Designing a minibinder against D-aminoacyl-tRNA deacylase

The target is D-aminoacyl-tRNA deacylase, an enzyme that removes D-amino acids from mischarged tRNAs. The site combines an exposed strand, a neighbouring hydrophobic surface and nearby loops.

Target sequence: MKLVVQRVTDASVTVDGAVAGRIGPGIMALVGVTHEDTEEDAAYLADKIVNLRIFDDESGKMNLSLLDTGGEILSVSQFTLYGETKKGRRPNFMNAAKPDQALLLYEKWNELLREKGVKVETGIFGAMMDVQLTNSGPVTLIMDSKQ

Starting binder, 67 residues long: GIRTTLTNTPDRVTMRADLSSLDESDEADRATIAVFRADWKEIFPGGTLYREGGELILDEDLDLDDS

A model of the two together, with the target as the first chain:
Amino acid sequence: MKLVVQRVTDASVTVDGAVAGRIGPGIMALVGVTHEDTEEDAAYLADKIVNLRIFDDESGKMNLSLLDTGGEILSVSQFTLYGETKKGRRPNFMNAAKPDQALLLYEKWNELLREKGVKVETGIFGAMMDVQLTNSGPVTLIMDSKQ
Amino acid sequence: GIRTTLTNTPDRVTMRADLSSLDESDEADRATIAVFRADWKEIFPGGTLYREGGELILDEDLDLDDS
């Protein structure tokens, strides 16, 4: 399971001209699921992302986590994170999970975050999504449950 | 902060960052642009990265052929 974590002052996702999800200060997370992923991968990354110290304290140091700040998550499914382009122009998505499996793990990921006390906003899985955000920093991290 | 948009479809991703407030004669602003470029290429290594109209753009079209 792979995340792209971006620190934001605000973010929203629009589907068919309507806002599907919106957050204030927090994280916009792109979530990619591979066919080998299990609930253990989702649990690992859910614990990591909420405890990741990327928010500034009053002295301007990145000492605070999402949980410390009460920040929110905009969770956006992104299967193209497992696109492989090493061999040519056409990406290879054979490592990406099938839509049904990806949806189940993506929903489990969101549930685990909410169980940790985080407000989680989402787009619509499988839809065309327009994401808008204001980068805070920027601070961008790629997190992978597989080593 | 820098406004970013991402358009997400099954076949394509496009990211756009509005860099029009940055001054390329300023060293700190050049460093910020370099961070965006590096981060975006790490996220989508197969994407095409370019500048247009004060924006940094990454575009990855999954239906590429040798047309």

All structures and binding effects described here come from computation rather than laboratory measurement. Each variant mutates the working design, meaning the best binder so far, and is compared with it.

1. Problem: What does serine in place of Ile2, in the binder's first strand, do? Solution: Predicted binding is far weaker, so Ile2 stays. Both residues hydrogen-bond to target Asn135 through the backbone, although binder Phe44 loses contact with target Gln78. Isoleucine's branched, hydrophobic side chain may support the strand better than small, polar serine.

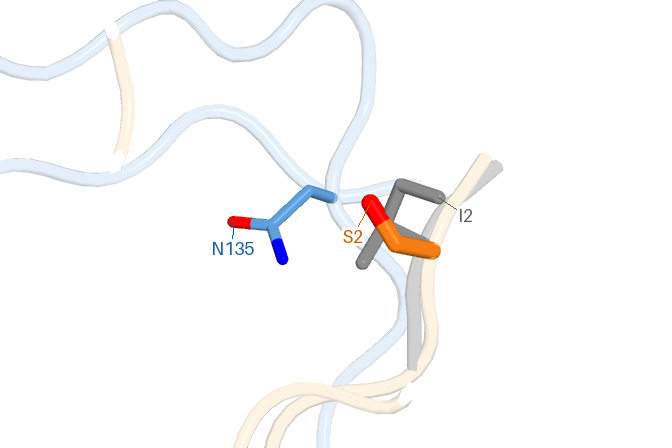
Serine in place of Ile2 near target Asn135, with the old side chain gray, the new one orange and the target's residues blue. Only one of the repeated predictions is pictured each time, with dashes for its possible hydrogen bonds; the description keeps to bonds found in a majority of the models.

2. Problem: Does asparagine in place of Asp66, in the binder's tail, matter? Solution: Predicted binding is about the same, and Asp66 remains. Removing the charge costs a contact with target Arg89, which suggests that contact contributes little.

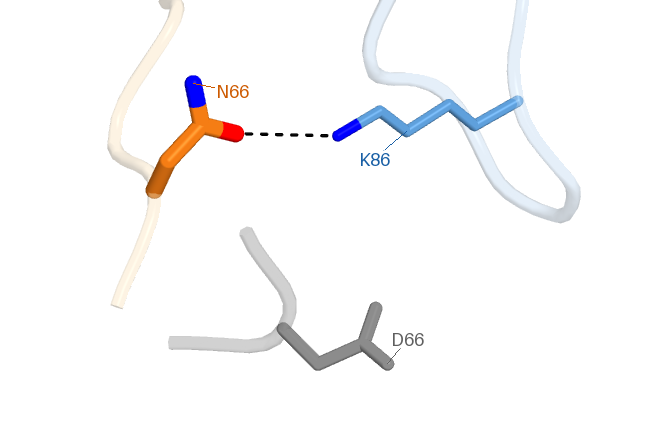
Asparagine in place of Asp66 near target Lys86, with the old binder laid onto the new pose.

3. Problem: How does arginine in place of Thr9, at the end of the first strand, fare? Solution: It is predicted to strengthen binding and joins the working design. Arginine still rests against target Met128 and adds a salt bridge to target Asp130. That charge pairing apparently outweighs losing binder Thr7's hydrogen bond to the same aspartate and binder Phe44's contact with target Gln78.

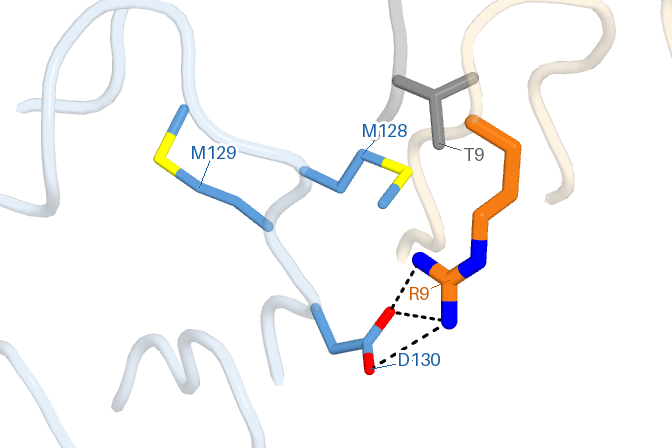
Arginine in place of Thr9, with target Met128, Met129 and Asp130.

4. Problem: What follows from valine in place of Arg9, glutamate in place of loop residue Gly46, and arginine in place of fourth-strand Glu60? Solution: Together they are predicted to destabilize the complex, and none is kept. Binder Glu46 gains a hydrogen bond to target Thr85, and binder Arg60 bonds to the backbone of target Thr80 and Gly83. Valine, however, cannot form the salt bridge to target Asp130. That loss may dominate, but no mutation is isolated here.

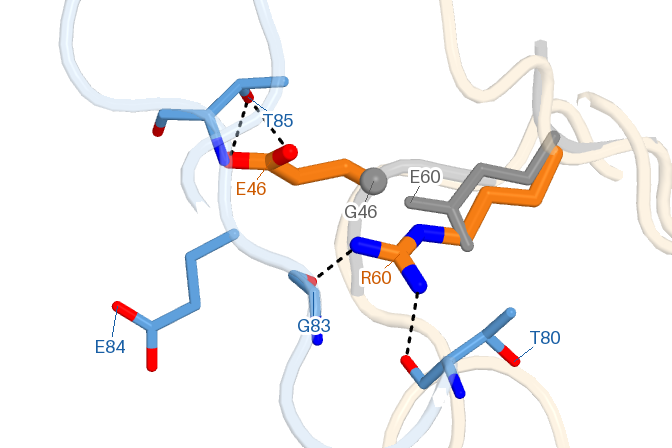
Arginine in place of Glu60 and glutamate in place of Gly46, with target Thr80, Gly83, Glu84 and Thr85.

5. Problem: What about tyrosine in place of Asp66 in the tail? Solution: The complex's predicted stability hardly changes, so the working design stands. Aspartate has no lasting target contact at this stage, and the larger ring only grazes target Lys86 and Arg89.

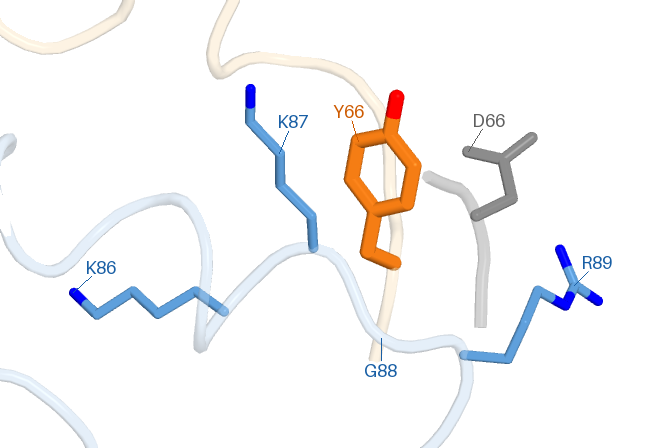
Tyrosine in place of Asp66 near target Lys86 through Arg89, with the old binder superimposed on the new pose.

6. Problem: What is the effect of tyrosine in place of Phe44, in the loop after the binder's helix? Solution: It is predicted to stabilize the complex and is carried forward. The ring still lies against target Thr80 and Leu81, while the added hydroxyl allows a hydrogen bond to Thr80. Binder Asn8 also gains hydrogen bonds to target Met129 and Asp130. The benefit plausibly comes from adding polar bonds while preserving the ring's packing.

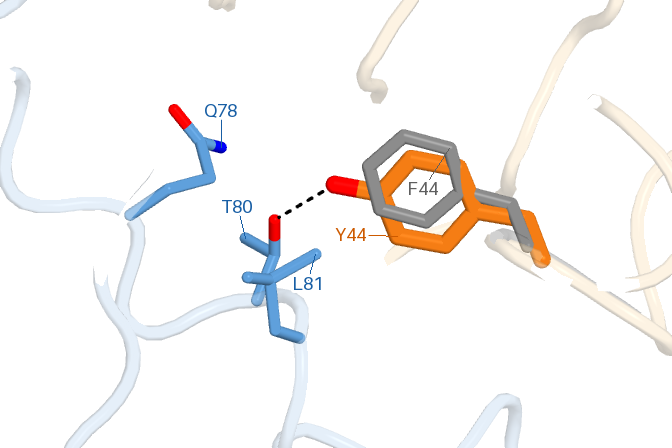
Tyrosine in place of Phe44, with target Gln78, Thr80 and Leu81.

7. Problem: How does the first strand take phenylalanine in place of Arg3? Solution: Predicted binding is essentially unchanged, and Arg3 stays. Arginine forms a salt bridge with target Asp10, touches target Leu133 and hydrogen-bonds to target Thr134. Phenylalanine trades all this for packing against target Gln132, so either the exchange is even or those contacts matter little.

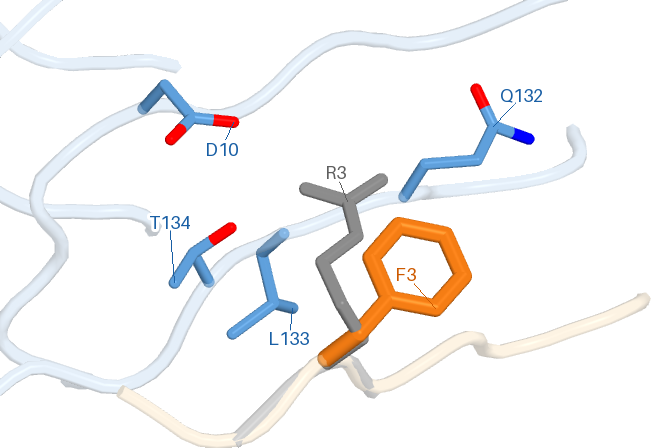
Phenylalanine in place of Arg3, with target Asp10, Gln132, Leu133 and Thr134.

8. Problem: What happens with isoleucine in place of first-strand Thr4, phenylalanine in place of Tyr44, and tryptophan in place of Asp66? Solution: This variant is expected to be a weaker binder and is dropped. Removing the hydroxyls at binder positions 4 and 44 removes hydrogen bonds to target Asn135 and Thr80, respectively. The binder shifts, and its tryptophan settles against target Phe79 and Ala97 through Pro99. The new packing seems insufficient compensation, though the mutations' effects cannot be separated.

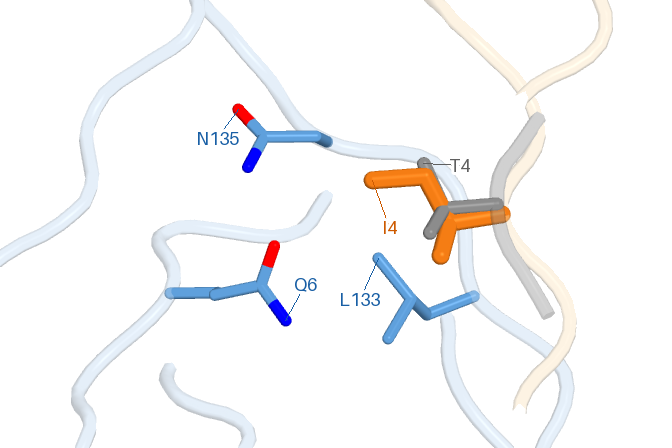
Isoleucine in place of Thr4, with target Gln6, Leu133 and Asn135.

9. Problem: What comes of aspartate in place of terminal Gly1, valine in place of first-strand Thr5, and arginine in place of helix residue Ile43? Solution: Predicted binding is far weaker, and the working design is retained. No reliable bound arrangement emerges, so new contacts cannot be read. Beforehand, binder Gly1 and Thr5 only skim the target, whereas Ile43 nestles against target Val4 and Ile142. A charge on that hydrophobic patch is a likely but unproven cause.

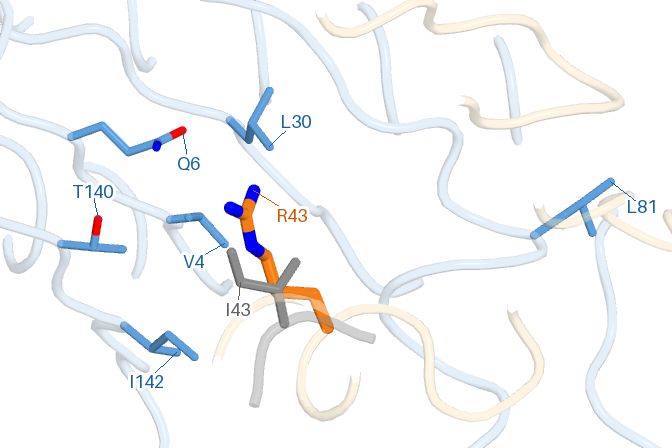
Arginine in place of Ile43, with target residues including Val4, Leu30, Leu81 and Ile142.

10. Problem: Does phenylalanine in place of Leu64, in the tail, make a difference? Solution: Predicted binding stays level, and the mutation is not adopted. Leucine has no consistent partner, while the ring lies against target Arg89, Arg90 and Pro91. Extra contact with this loop appears to earn little.

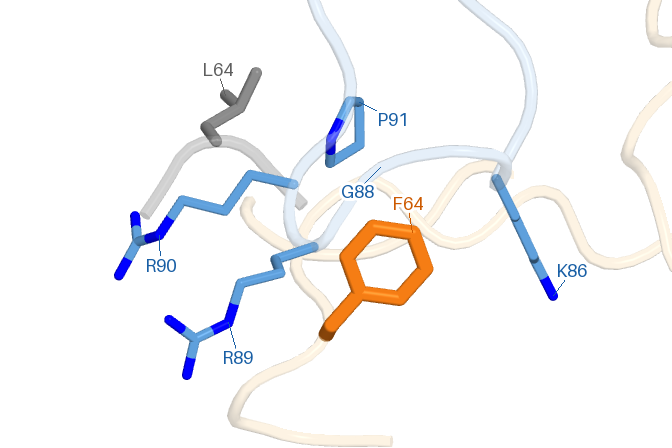
Phenylalanine in place of Leu64 near target Arg89, Arg90 and Pro91, with the old binder overlaid on the new pose.

11. Problem: How does asparagine in place of Thr4, in the first strand, fare? Solution: It is predicted to weaken binding greatly, so Thr4 stays. Contacts with target Leu133 and Asn135 persist and do not explain the drop. Along the strand, however, binder Ile2 and Asn8 lose some hydrogen bonding to the target. Asparagine favors strands less than threonine does and may disturb the pairing.

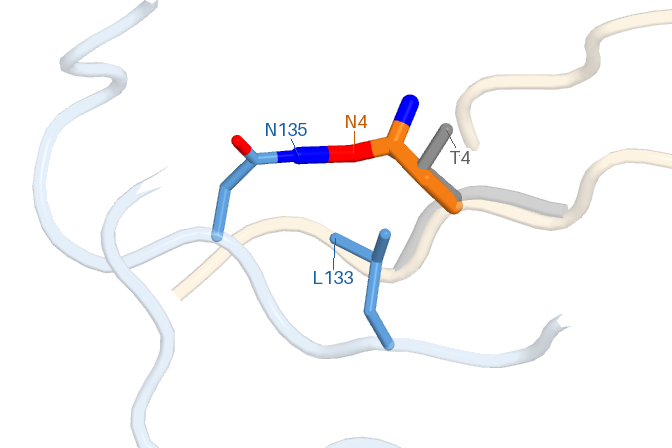
Asparagine in place of Thr4, with target Leu133 and Asn135.

12. Problem: What results from tyrosine in place of Ile2, tryptophan in place of helix residue Glu42, and glutamine in place of loop residue Leu62? Solution: The combination is predicted to destabilize the complex severely and is discarded. The original residues meet target Asn135, Ile142 and Thr80, respectively, but the variant cannot be placed with confidence. Added bulk or lost hydrophobic packing could be responsible.

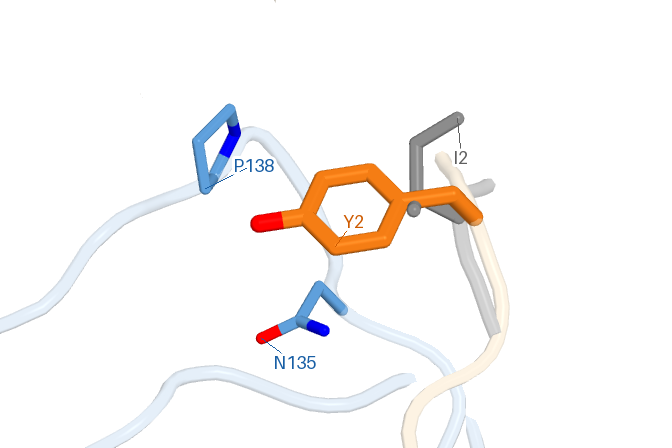
Tyrosine in place of Ile2, with target Asn135 and Pro138.

13. Problem: What results from valine in place of Ile2, leucine in place of Glu60, and tyrosine in place of Asp66? Solution: This variant is expected to be a stronger binder and becomes the working design. Valine preserves the backbone bonds to target Asn135, leucine finds no steady partner, and tyrosine merely brushes target Arg89 and Arg90. These contacts do not explain the gain, and no single mutation can claim it.

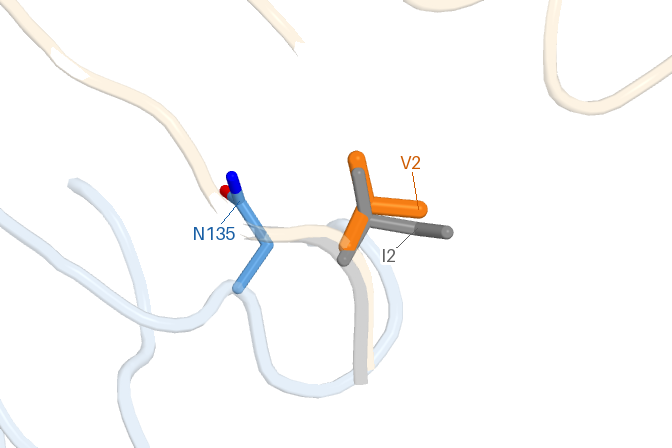
Valine in place of Ile2, with target Asn135.

14. Problem: What does arginine in place of Glu42, a charge reversal in the helix, do? Solution: Predicted binding scarcely moves, and Glu42 remains. Glutamate leans on target Ile142, while arginine lightly touches target Thr140 and Ile142. Neither forms a salt bridge to the target, which may explain the indifference to charge.

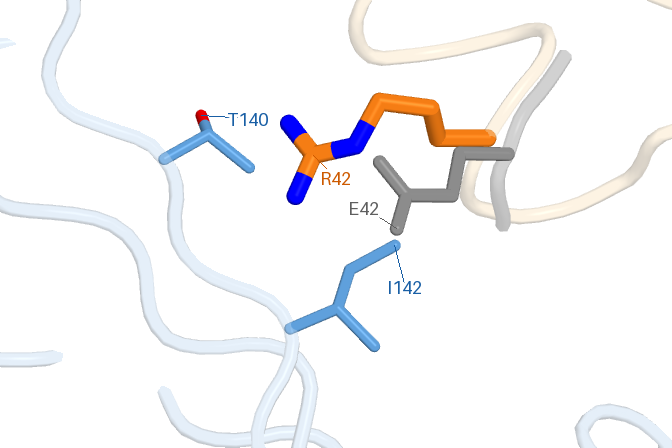
Arginine in place of Glu42, with target Thr140 and Ile142.

15. Problem: What about isoleucine in place of first-strand Leu6, phenylalanine in place of Tyr44, and isoleucine in place of Leu62? Solution: The variant is expected to bind about equally well and is set aside. Binder position 6 still meets target Leu30 and Val131, and position 62 still meets target Thr80 and Phe93. Phenylalanine keeps the ring's packing but loses hydrogen bonds to target Gln78 and Thr80. The hydroxyl's value may depend on context, or the other mutations may offset its loss.

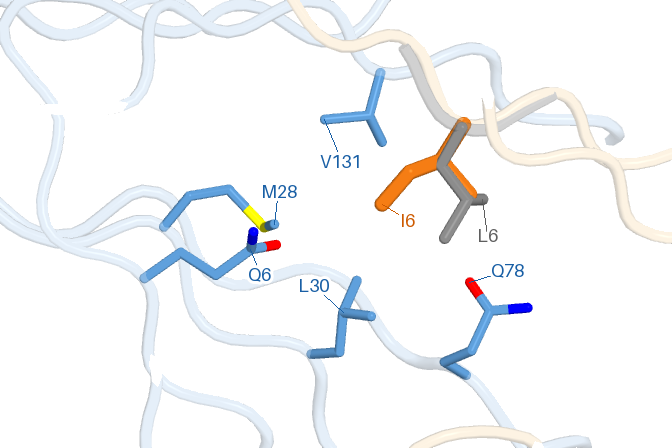
Isoleucine in place of Leu6, with target residues including Met28, Leu30 and Val131.

16. Problem: How does the first strand respond to alanine in place of Thr7? Solution: Predicted binding is similar, and Thr7 stays. Threonine sits against target Asp130, which the shorter alanine hardly reaches, and binder Asn8 loses its bond to that aspartate. The threonine side chain therefore seems dispensable.

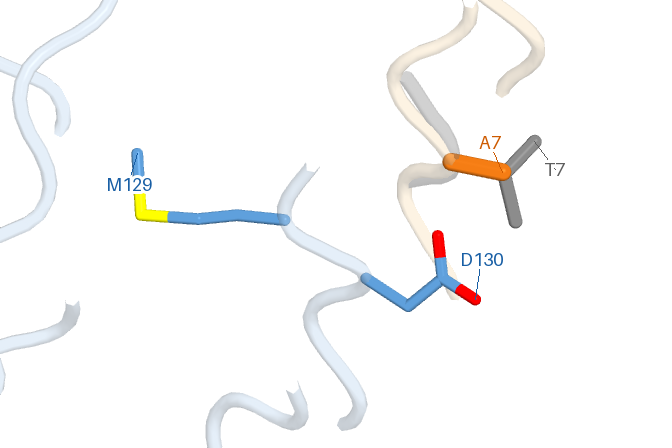
Alanine in place of Thr7, with target Met129 and Asp130.

The best design overall is variant 13, which differs from the start by Val2, Arg9, Tyr44, Leu60 and Tyr66. Its predicted binding is far stronger than the starting binder's, and its interface is modelled with confidence.

Final sequence: GVRTTLTNRPDRVTMRADLSSLDESDEADRATIAVFRADWKEIYPGGTLYREGGELILDLDLDLDYS

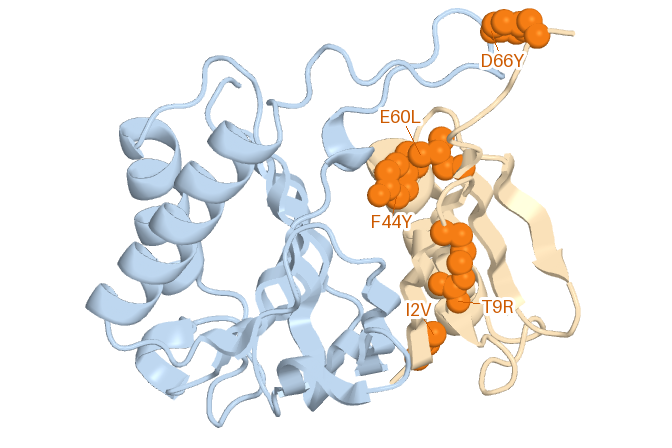
The whole final complex, with the target pale blue, the binder pale orange and the side chains that differ from the start as orange spheres.

The predictions favor a binder strand whose backbone at positions 2, 4, 6 and 8 pairs with target Asn135, Leu133, Val131 and Met129. On that strand, they favor valine or isoleucine at 2, threonine at 4, an aliphatic side chain at 6 against target Leu30, and arginine at 9 beside target Asp130. Binder Asn8, never varied, adds a hydrogen bond to target Gln78.

Beyond the strand, the modelled interface rests on hydrophobic side chains at binder positions 36, 43 and 62, and on a ring at 44, where tyrosine can also hydrogen-bond to target Thr80. The predictions argue against serine at binder position 2, asparagine at 4 and, less certainly, a charge at 43. Single mutations that add tail contacts bring little predicted gain.